The surface this binder covered was a patch of helices and neighbouring loops, part hydrophobic and part charged, on a DNA-binding response regulator from Alicyclobacillaceae.

The target sequence: MRVLLVEDEPGLIEFLTLELELQGVAVDVAPDGESGLALAREHPYDLLLVDIMLPGMNGIELCQAVRMFSNVPLIMLTARGSVADRVDGLNAGADDYLVKPFAIEELWARMRALRRRHEASSTTFRFGETTVQMDLHRVVYRGQDVDLTAREYDLLVYLLRHVNQTCSRNDLLERVWGFHTPGDTNVVDVYIGYLRQKLDPERKYIKTVRGQGYRLEVHDESP

The starting design, a 64-residue minibinder with two helices: MSRSERRDLERIMRRTVRRLRRLIRRLRRRFRRSGRINRSSRRRIRNLSRYLQRYVREFRRLLR

All structures and effects here came from computation, with nothing measured in an experiment. Each candidate was built on the best design so far and compared with it.

The first candidate put asparagine in place of the binder's Met13, lysine in place of Arg44 and phenylalanine in place of Leu62. The modelled interface deteriorated. Positions 13 and 62 both lost the target's Pro101, position 44 lost its salt bridge to target Glu14, and binder Tyr55 lost a hydrogen bond to the backbone of target Phe102. Any of these could have mattered.

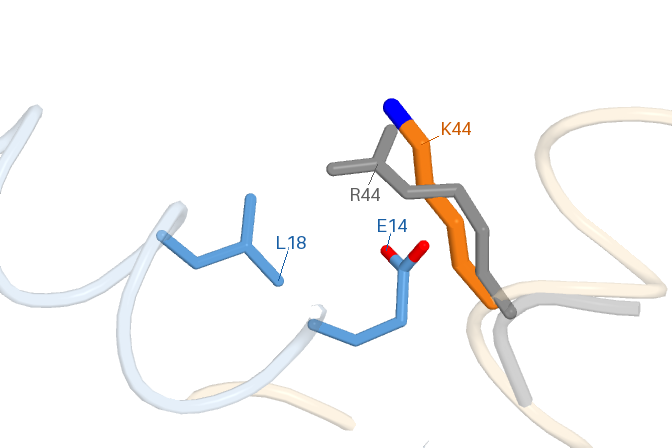
Lysine in place of Arg44 near Glu14 and Leu18, with the old side chain gray, the new one orange and target residues blue. In every panel, a dashed line is a polar contact in that particular model; some don't hold up in repeat predictions, and the text doesn't count them.

Glutamate in place of binder Arg19 was expected to reduce affinity sharply. The arginine had formed salt bridges with the target's Glu19 and Glu105 and rested against Ile104. The variant could not be placed reliably, probably because it set a negative charge among negative charges.

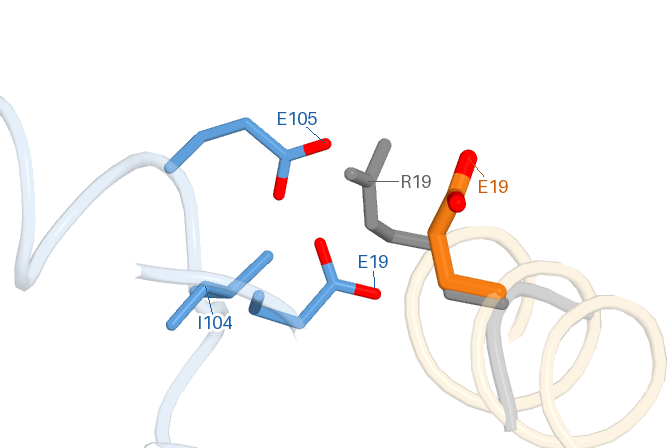
Glutamate in place of Arg19, with target Glu19, Ile104 and Glu105.

Isoleucine in place of binder Leu62 left predicted affinity essentially unchanged. These similarly sized hydrophobic side chains both lay against the target's Arg80 and Pro101. The starting design was kept.

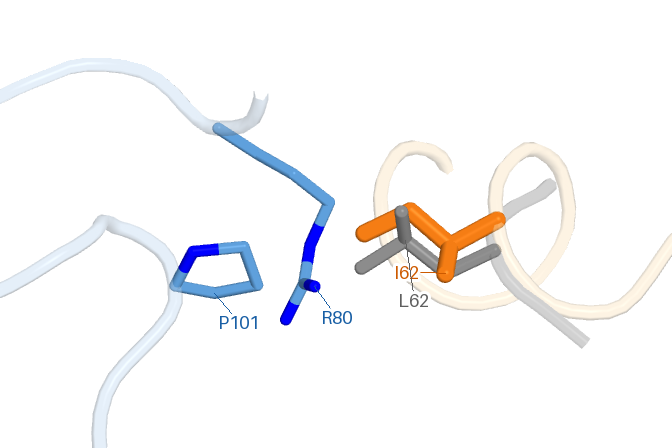
Isoleucine in place of Leu62, with target Arg80 and Pro101.

With tryptophan in place of binder Tyr51, the modelled interface deteriorated severely. Tyrosine had nestled against the target's Glu9, Gly11, Leu12 and Phe15; tryptophan gave no dependable arrangement. Glycine, lacking a side chain, lets a ring come close to a helix, and the larger ring may not have fitted.

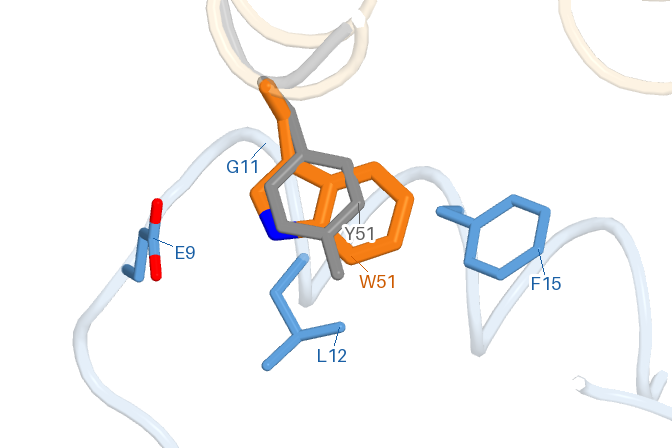
Tryptophan in place of Tyr51, with target Glu9, Gly11, Leu12 and Phe15.

Next came methionine in place of binder Arg29, aspartate in place of Arg50 and lysine in place of Arg54. Together they were expected to enhance affinity, and all were carried forward. Lys54 preserved the salt bridge to target Glu9 and added packing against it. Positions 29 and 50 made no lasting target contact before or after, but their contribution could not be excluded.

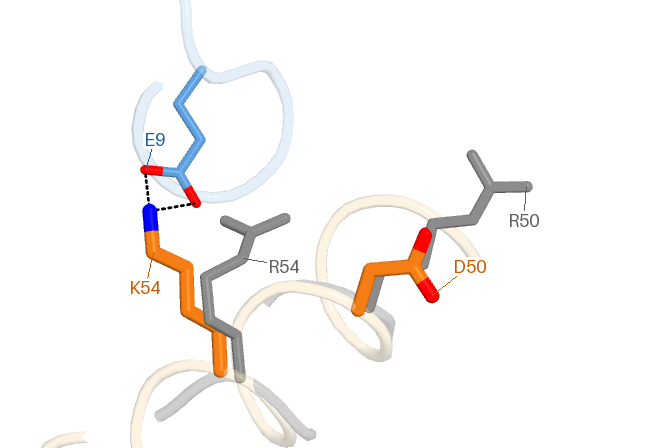
Lysine in place of Arg54 and aspartate in place of Arg50, with target Glu9.

Isoleucine in place of binder Leu23, methionine in place of Leu48 and glutamate in place of Lys54 were expected to reduce affinity greatly. Leu23 had covered the target's Phe15, Leu18 and Glu19, and Leu48 its Glu14 and Phe15. No reliable complex emerged. Repulsion between Glu54 and target Glu9 was plausible, as was poorer hydrophobic fit.

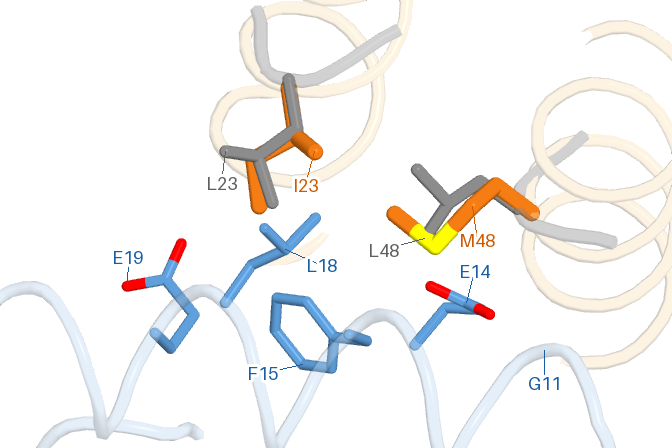
Isoleucine in place of Leu23 and methionine in place of Leu48, with target Glu14, Phe15, Leu18 and Glu19.

Glutamate in place of binder Tyr51 made the modelled interface deteriorate drastically. The binder's position became uncertain, presumably because an acid near target Glu9 could not replace a ring lying against Leu12 and Phe15.

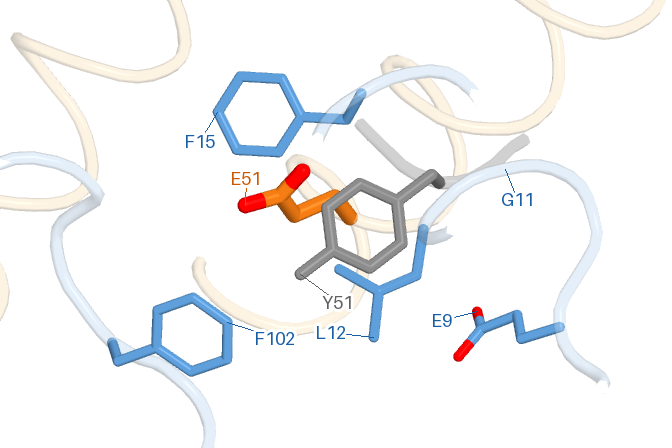
Glutamate in place of Tyr51, overlaid on the earlier pose, with target Glu9, Gly11, Leu12 and Phe15.

Another candidate combined aspartate in place of binder Arg44, arginine in place of Tyr51 and alanine in place of Glu58. Predicted affinity fell steeply, with no convincing placement. The substitutions reversed the charge facing target Glu14, removed the ring and shortened a side chain that had touched target Pro101, so the causes were entangled.

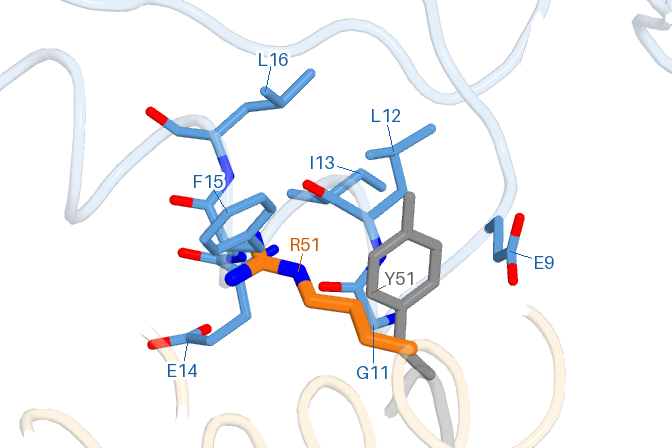
Arginine in place of Tyr51, overlaid on the earlier pose, with target Glu9, Gly11, Leu12 and Phe15.

With lysine in place of binder Leu23, histidine in place of Leu48 and isoleucine in place of Glu58, the modelled interface deteriorated greatly. No trustworthy complex remained. Polar replacements for the leucines probably suited target Phe15 poorly, though the change beside Pro101 might also have counted.

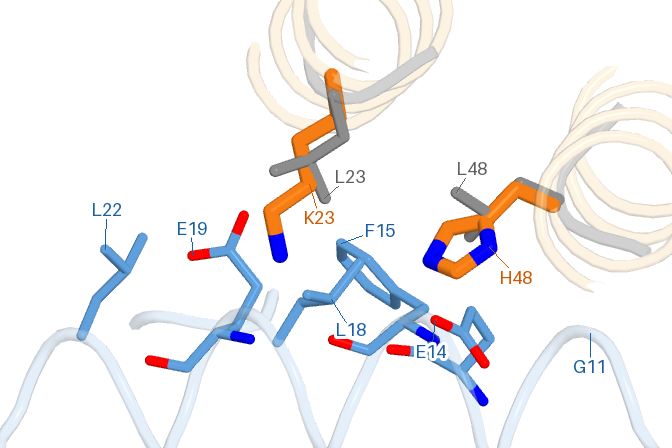
Lysine in place of Leu23 and histidine in place of Leu48, overlaid on the earlier pose, with target Glu14, Phe15 and Leu18.

Leucine in place of binder Thr16 was expected to enhance affinity, and it joined the best design so far. Both residues touched target Phe15, but leucine offers more nonpolar surface and favors a helix, either of which may have helped. Other contacts shifted: binder Leu9 reached the target's Arg80 and Pro101, and Ile12 exchanged Ala103 for Pro101. Binder Arg19 lost its packing against Ile104, as did Lys54 against Glu9.

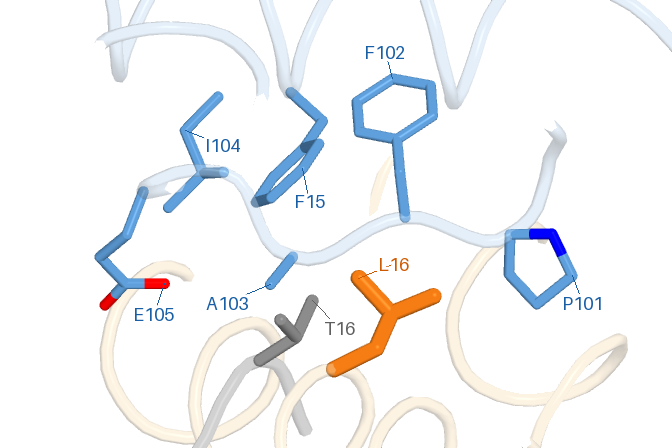
Leucine in place of Thr16, with target Phe15 and Pro101 through Glu105.

Arginine in place of binder Tyr51, now alone, was expected to reduce affinity drastically. The binder again had no reliable position. Since a larger ring, an acid and a base had all fared poorly, the site beside target Gly11 and Phe15 seemed to depend on tyrosine's particular shape.

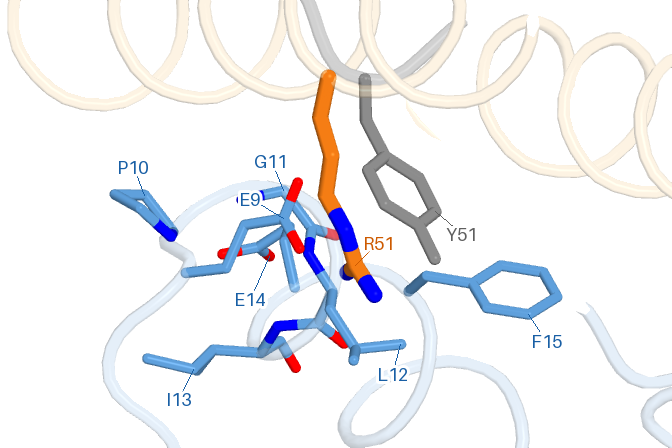
Arginine in place of Tyr51, overlaid on the earlier pose, with target Glu9 through Phe15.

Then came glycine in place of binder Arg15, isoleucine in place of Leu16, leucine in place of Arg42 and methionine in place of Tyr55. The modelled interface deteriorated severely. Position 15 lost its salt bridge to target Glu105. Ile16 still touched target Phe15 and Met55 still touched Pro101, while position 42 stayed clear. Despite new contacts, including a salt bridge from binder Glu5 to Arg80, the binder's Leu9, Met13 and Leu20 lost packing. Glycine may also have loosened the helix.

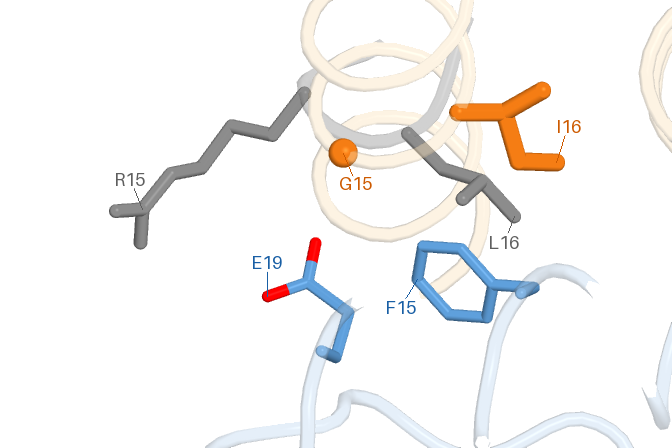
Isoleucine in place of Leu16 and glycine in place of Arg15, with the old binder overlaid on the new pose near target Phe15 and Glu19.

Arginine in place of binder Asp8, tyrosine in place of Met13 and glutamine in place of Glu58 made little difference to predicted affinity and were not kept. Tyr13 took over methionine's contact with target Pro101, Arg8 only grazed Glu106, and position 58 had no lasting contact either way. Binder Leu9 slipped off target Arg80.

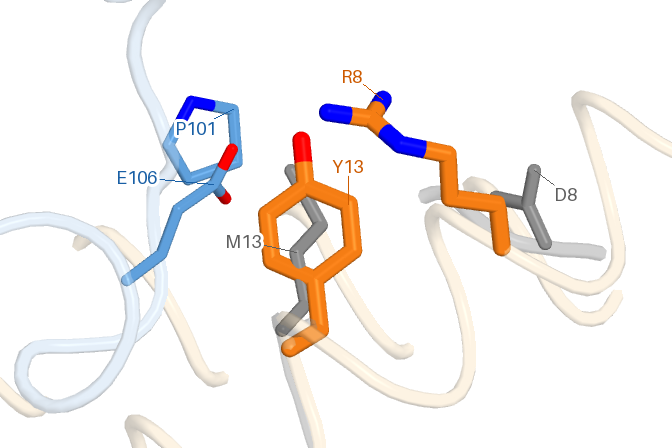
Tyrosine in place of Met13 and arginine in place of Asp8, with target Pro101 and Glu106.

Tyrosine in place of binder Met13 returned with leucine in place of Ile12, arginine in place of Leu52 and methionine in place of Tyr55. The modelled interface improved, making this the best design so far. Leu12 added target Ala103 to the Pro101 and Phe102 that isoleucine had covered, and binder Leu48 gained target Leu18. Tyr13 stayed on Pro101, Met55 only brushed it, and position 52 remained out of steady contact. Broader hydrophobic packing may have explained the gain, but no substitution was isolated.

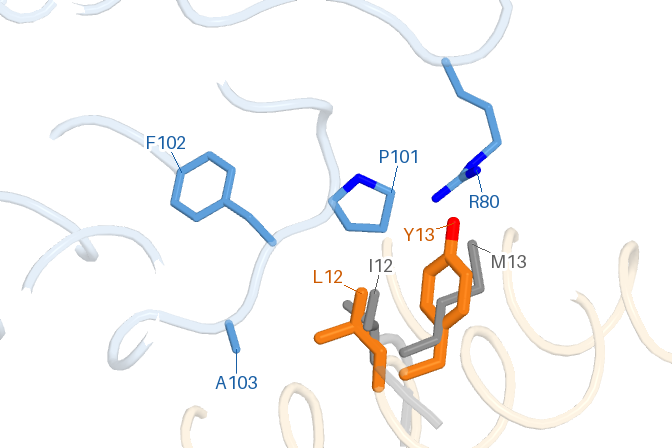
Leucine in place of Ile12 and tyrosine in place of Met13, with target Arg80, Pro101, Phe102 and Ala103.

Glutamate in place of binder Leu9, with alanine in place of both Ser49 and Arg64, was expected to reduce affinity. Position 9 traded packing against target Arg80 for a salt bridge, while the other sites stayed out of lasting contact. An exposed ion pair competes with water and may have been worth less than the packing, although the alanines could have contributed.

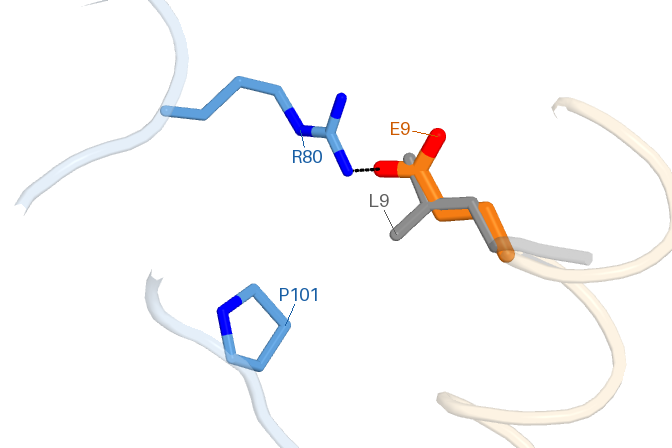
Glutamate in place of Leu9, with target Arg80 and Pro101.

Glutamine in place of binder Leu20, tyrosine in place of Arg44 and arginine in place of Tyr51 brought a steep drop in predicted affinity. No dependable complex formed in the model. Arg51 had been very damaging alone, so this said little about making Leu20's contact with target Phe15 polar or removing the salt bridge to Glu14.

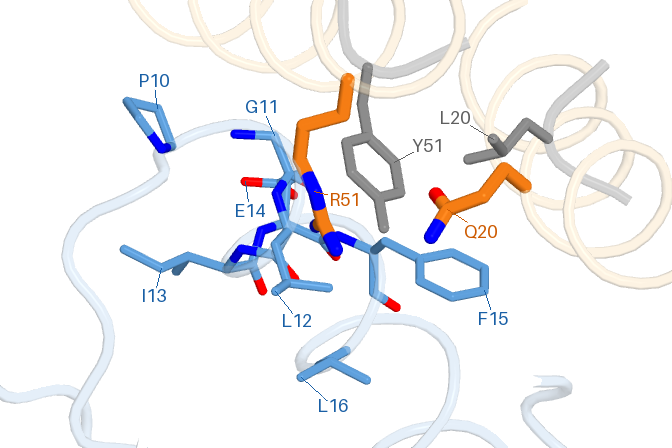
Arginine in place of Tyr51 and glutamine in place of Leu20, overlaid on the earlier pose, with target Gly11, Leu12 and Phe15.

With isoleucine in place of binder Leu16, glutamine in place of Leu27 and tyrosine in place of Arg44, the modelled interface deteriorated markedly. Position 16 moved from target Phe15 to Pro101, while binder Arg19 came onto Phe15. Gln27 offered a polar group to target Leu18, and Tyr44 touched Glu14 without a salt bridge. Isoleucine, branched near the backbone like threonine, may have suited position 16 poorly, but it was never tried alone.

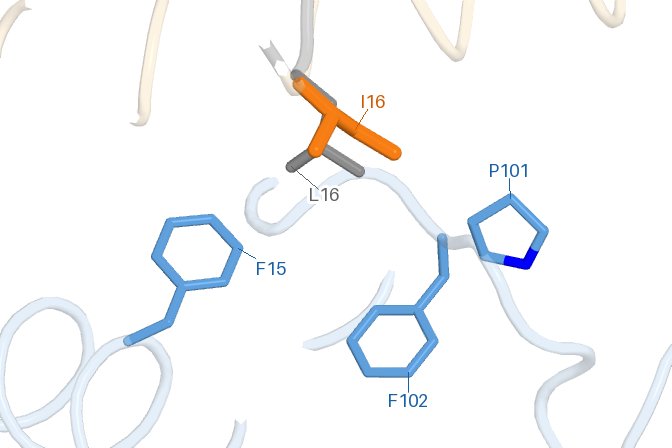
Isoleucine in place of Leu16, with target Phe15, Pro101 and Phe102.

Tryptophan in place of binder Leu20, methionine in place of Leu27, asparagine in place of Arg44 and alanine in place of Leu48 were expected to reduce affinity greatly. The binder's placement was uncertain. The original residues had covered the target's Glu14, Phe15 and Leu18; crowding at position 20, a gap at 48 or the missing charge at 44 could each have disturbed that fit.

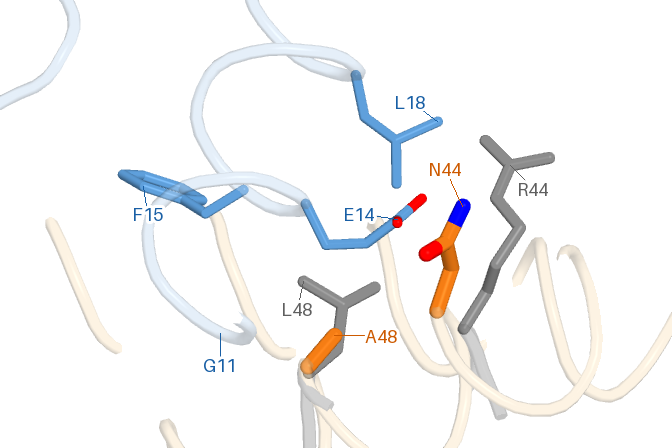
Alanine in place of Leu48 and asparagine in place of Arg44, overlaid on the earlier pose, with target Glu14, Phe15 and Leu18.

The best design overall carried Leu12, Tyr13, Leu16, Met29, Asp50, Arg52, Lys54 and Met55 as its substitutions. Its interface was confidently modelled, and its predicted affinity was far above that of the start.

Its sequence: MSRSERRDLERLYRRLVRRLRRLIRRLRMRFRRSGRINRSSRRRIRNLSDYRQKMVREFRRLLR

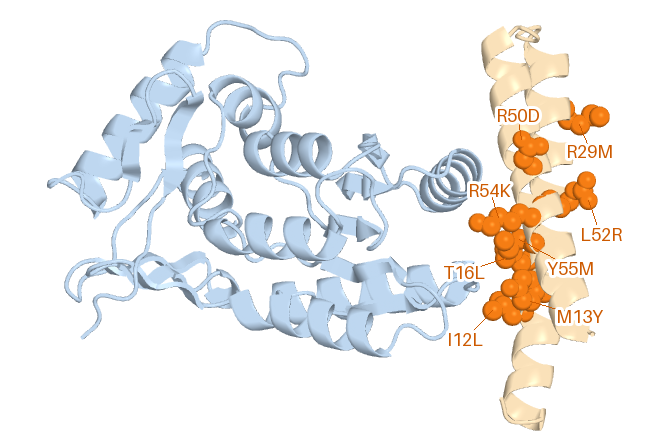
The final complex, with the target pale blue, the binder pale orange and side chains that differ from the start as orange spheres.

For this target, the predictions favored a hydrophobic centre: binder leucines at 16, 20, 23, 27 and 48 over the target's Phe15 and Leu18, with Tyr51 against Gly11 and its neighbours. Binder Leu9, Leu12 and Tyr13 extended the packing to the target loops at Arg80 and Pro101 through Ala103. Around this centre, they favored positive side chains facing target glutamates: Arg19 with Glu19 and Glu105, Arg30 with Glu21, Arg44 with Glu14, and Lys54 with Glu9.

The firmest lessons, from single substitutions, were to prefer leucine to threonine at 16, keep tyrosine at 51 and avoid an acid at 19. Less directly, the predictions argued against losing the positive charge at 44 or 54, and against making the central leucines polar or very different in size.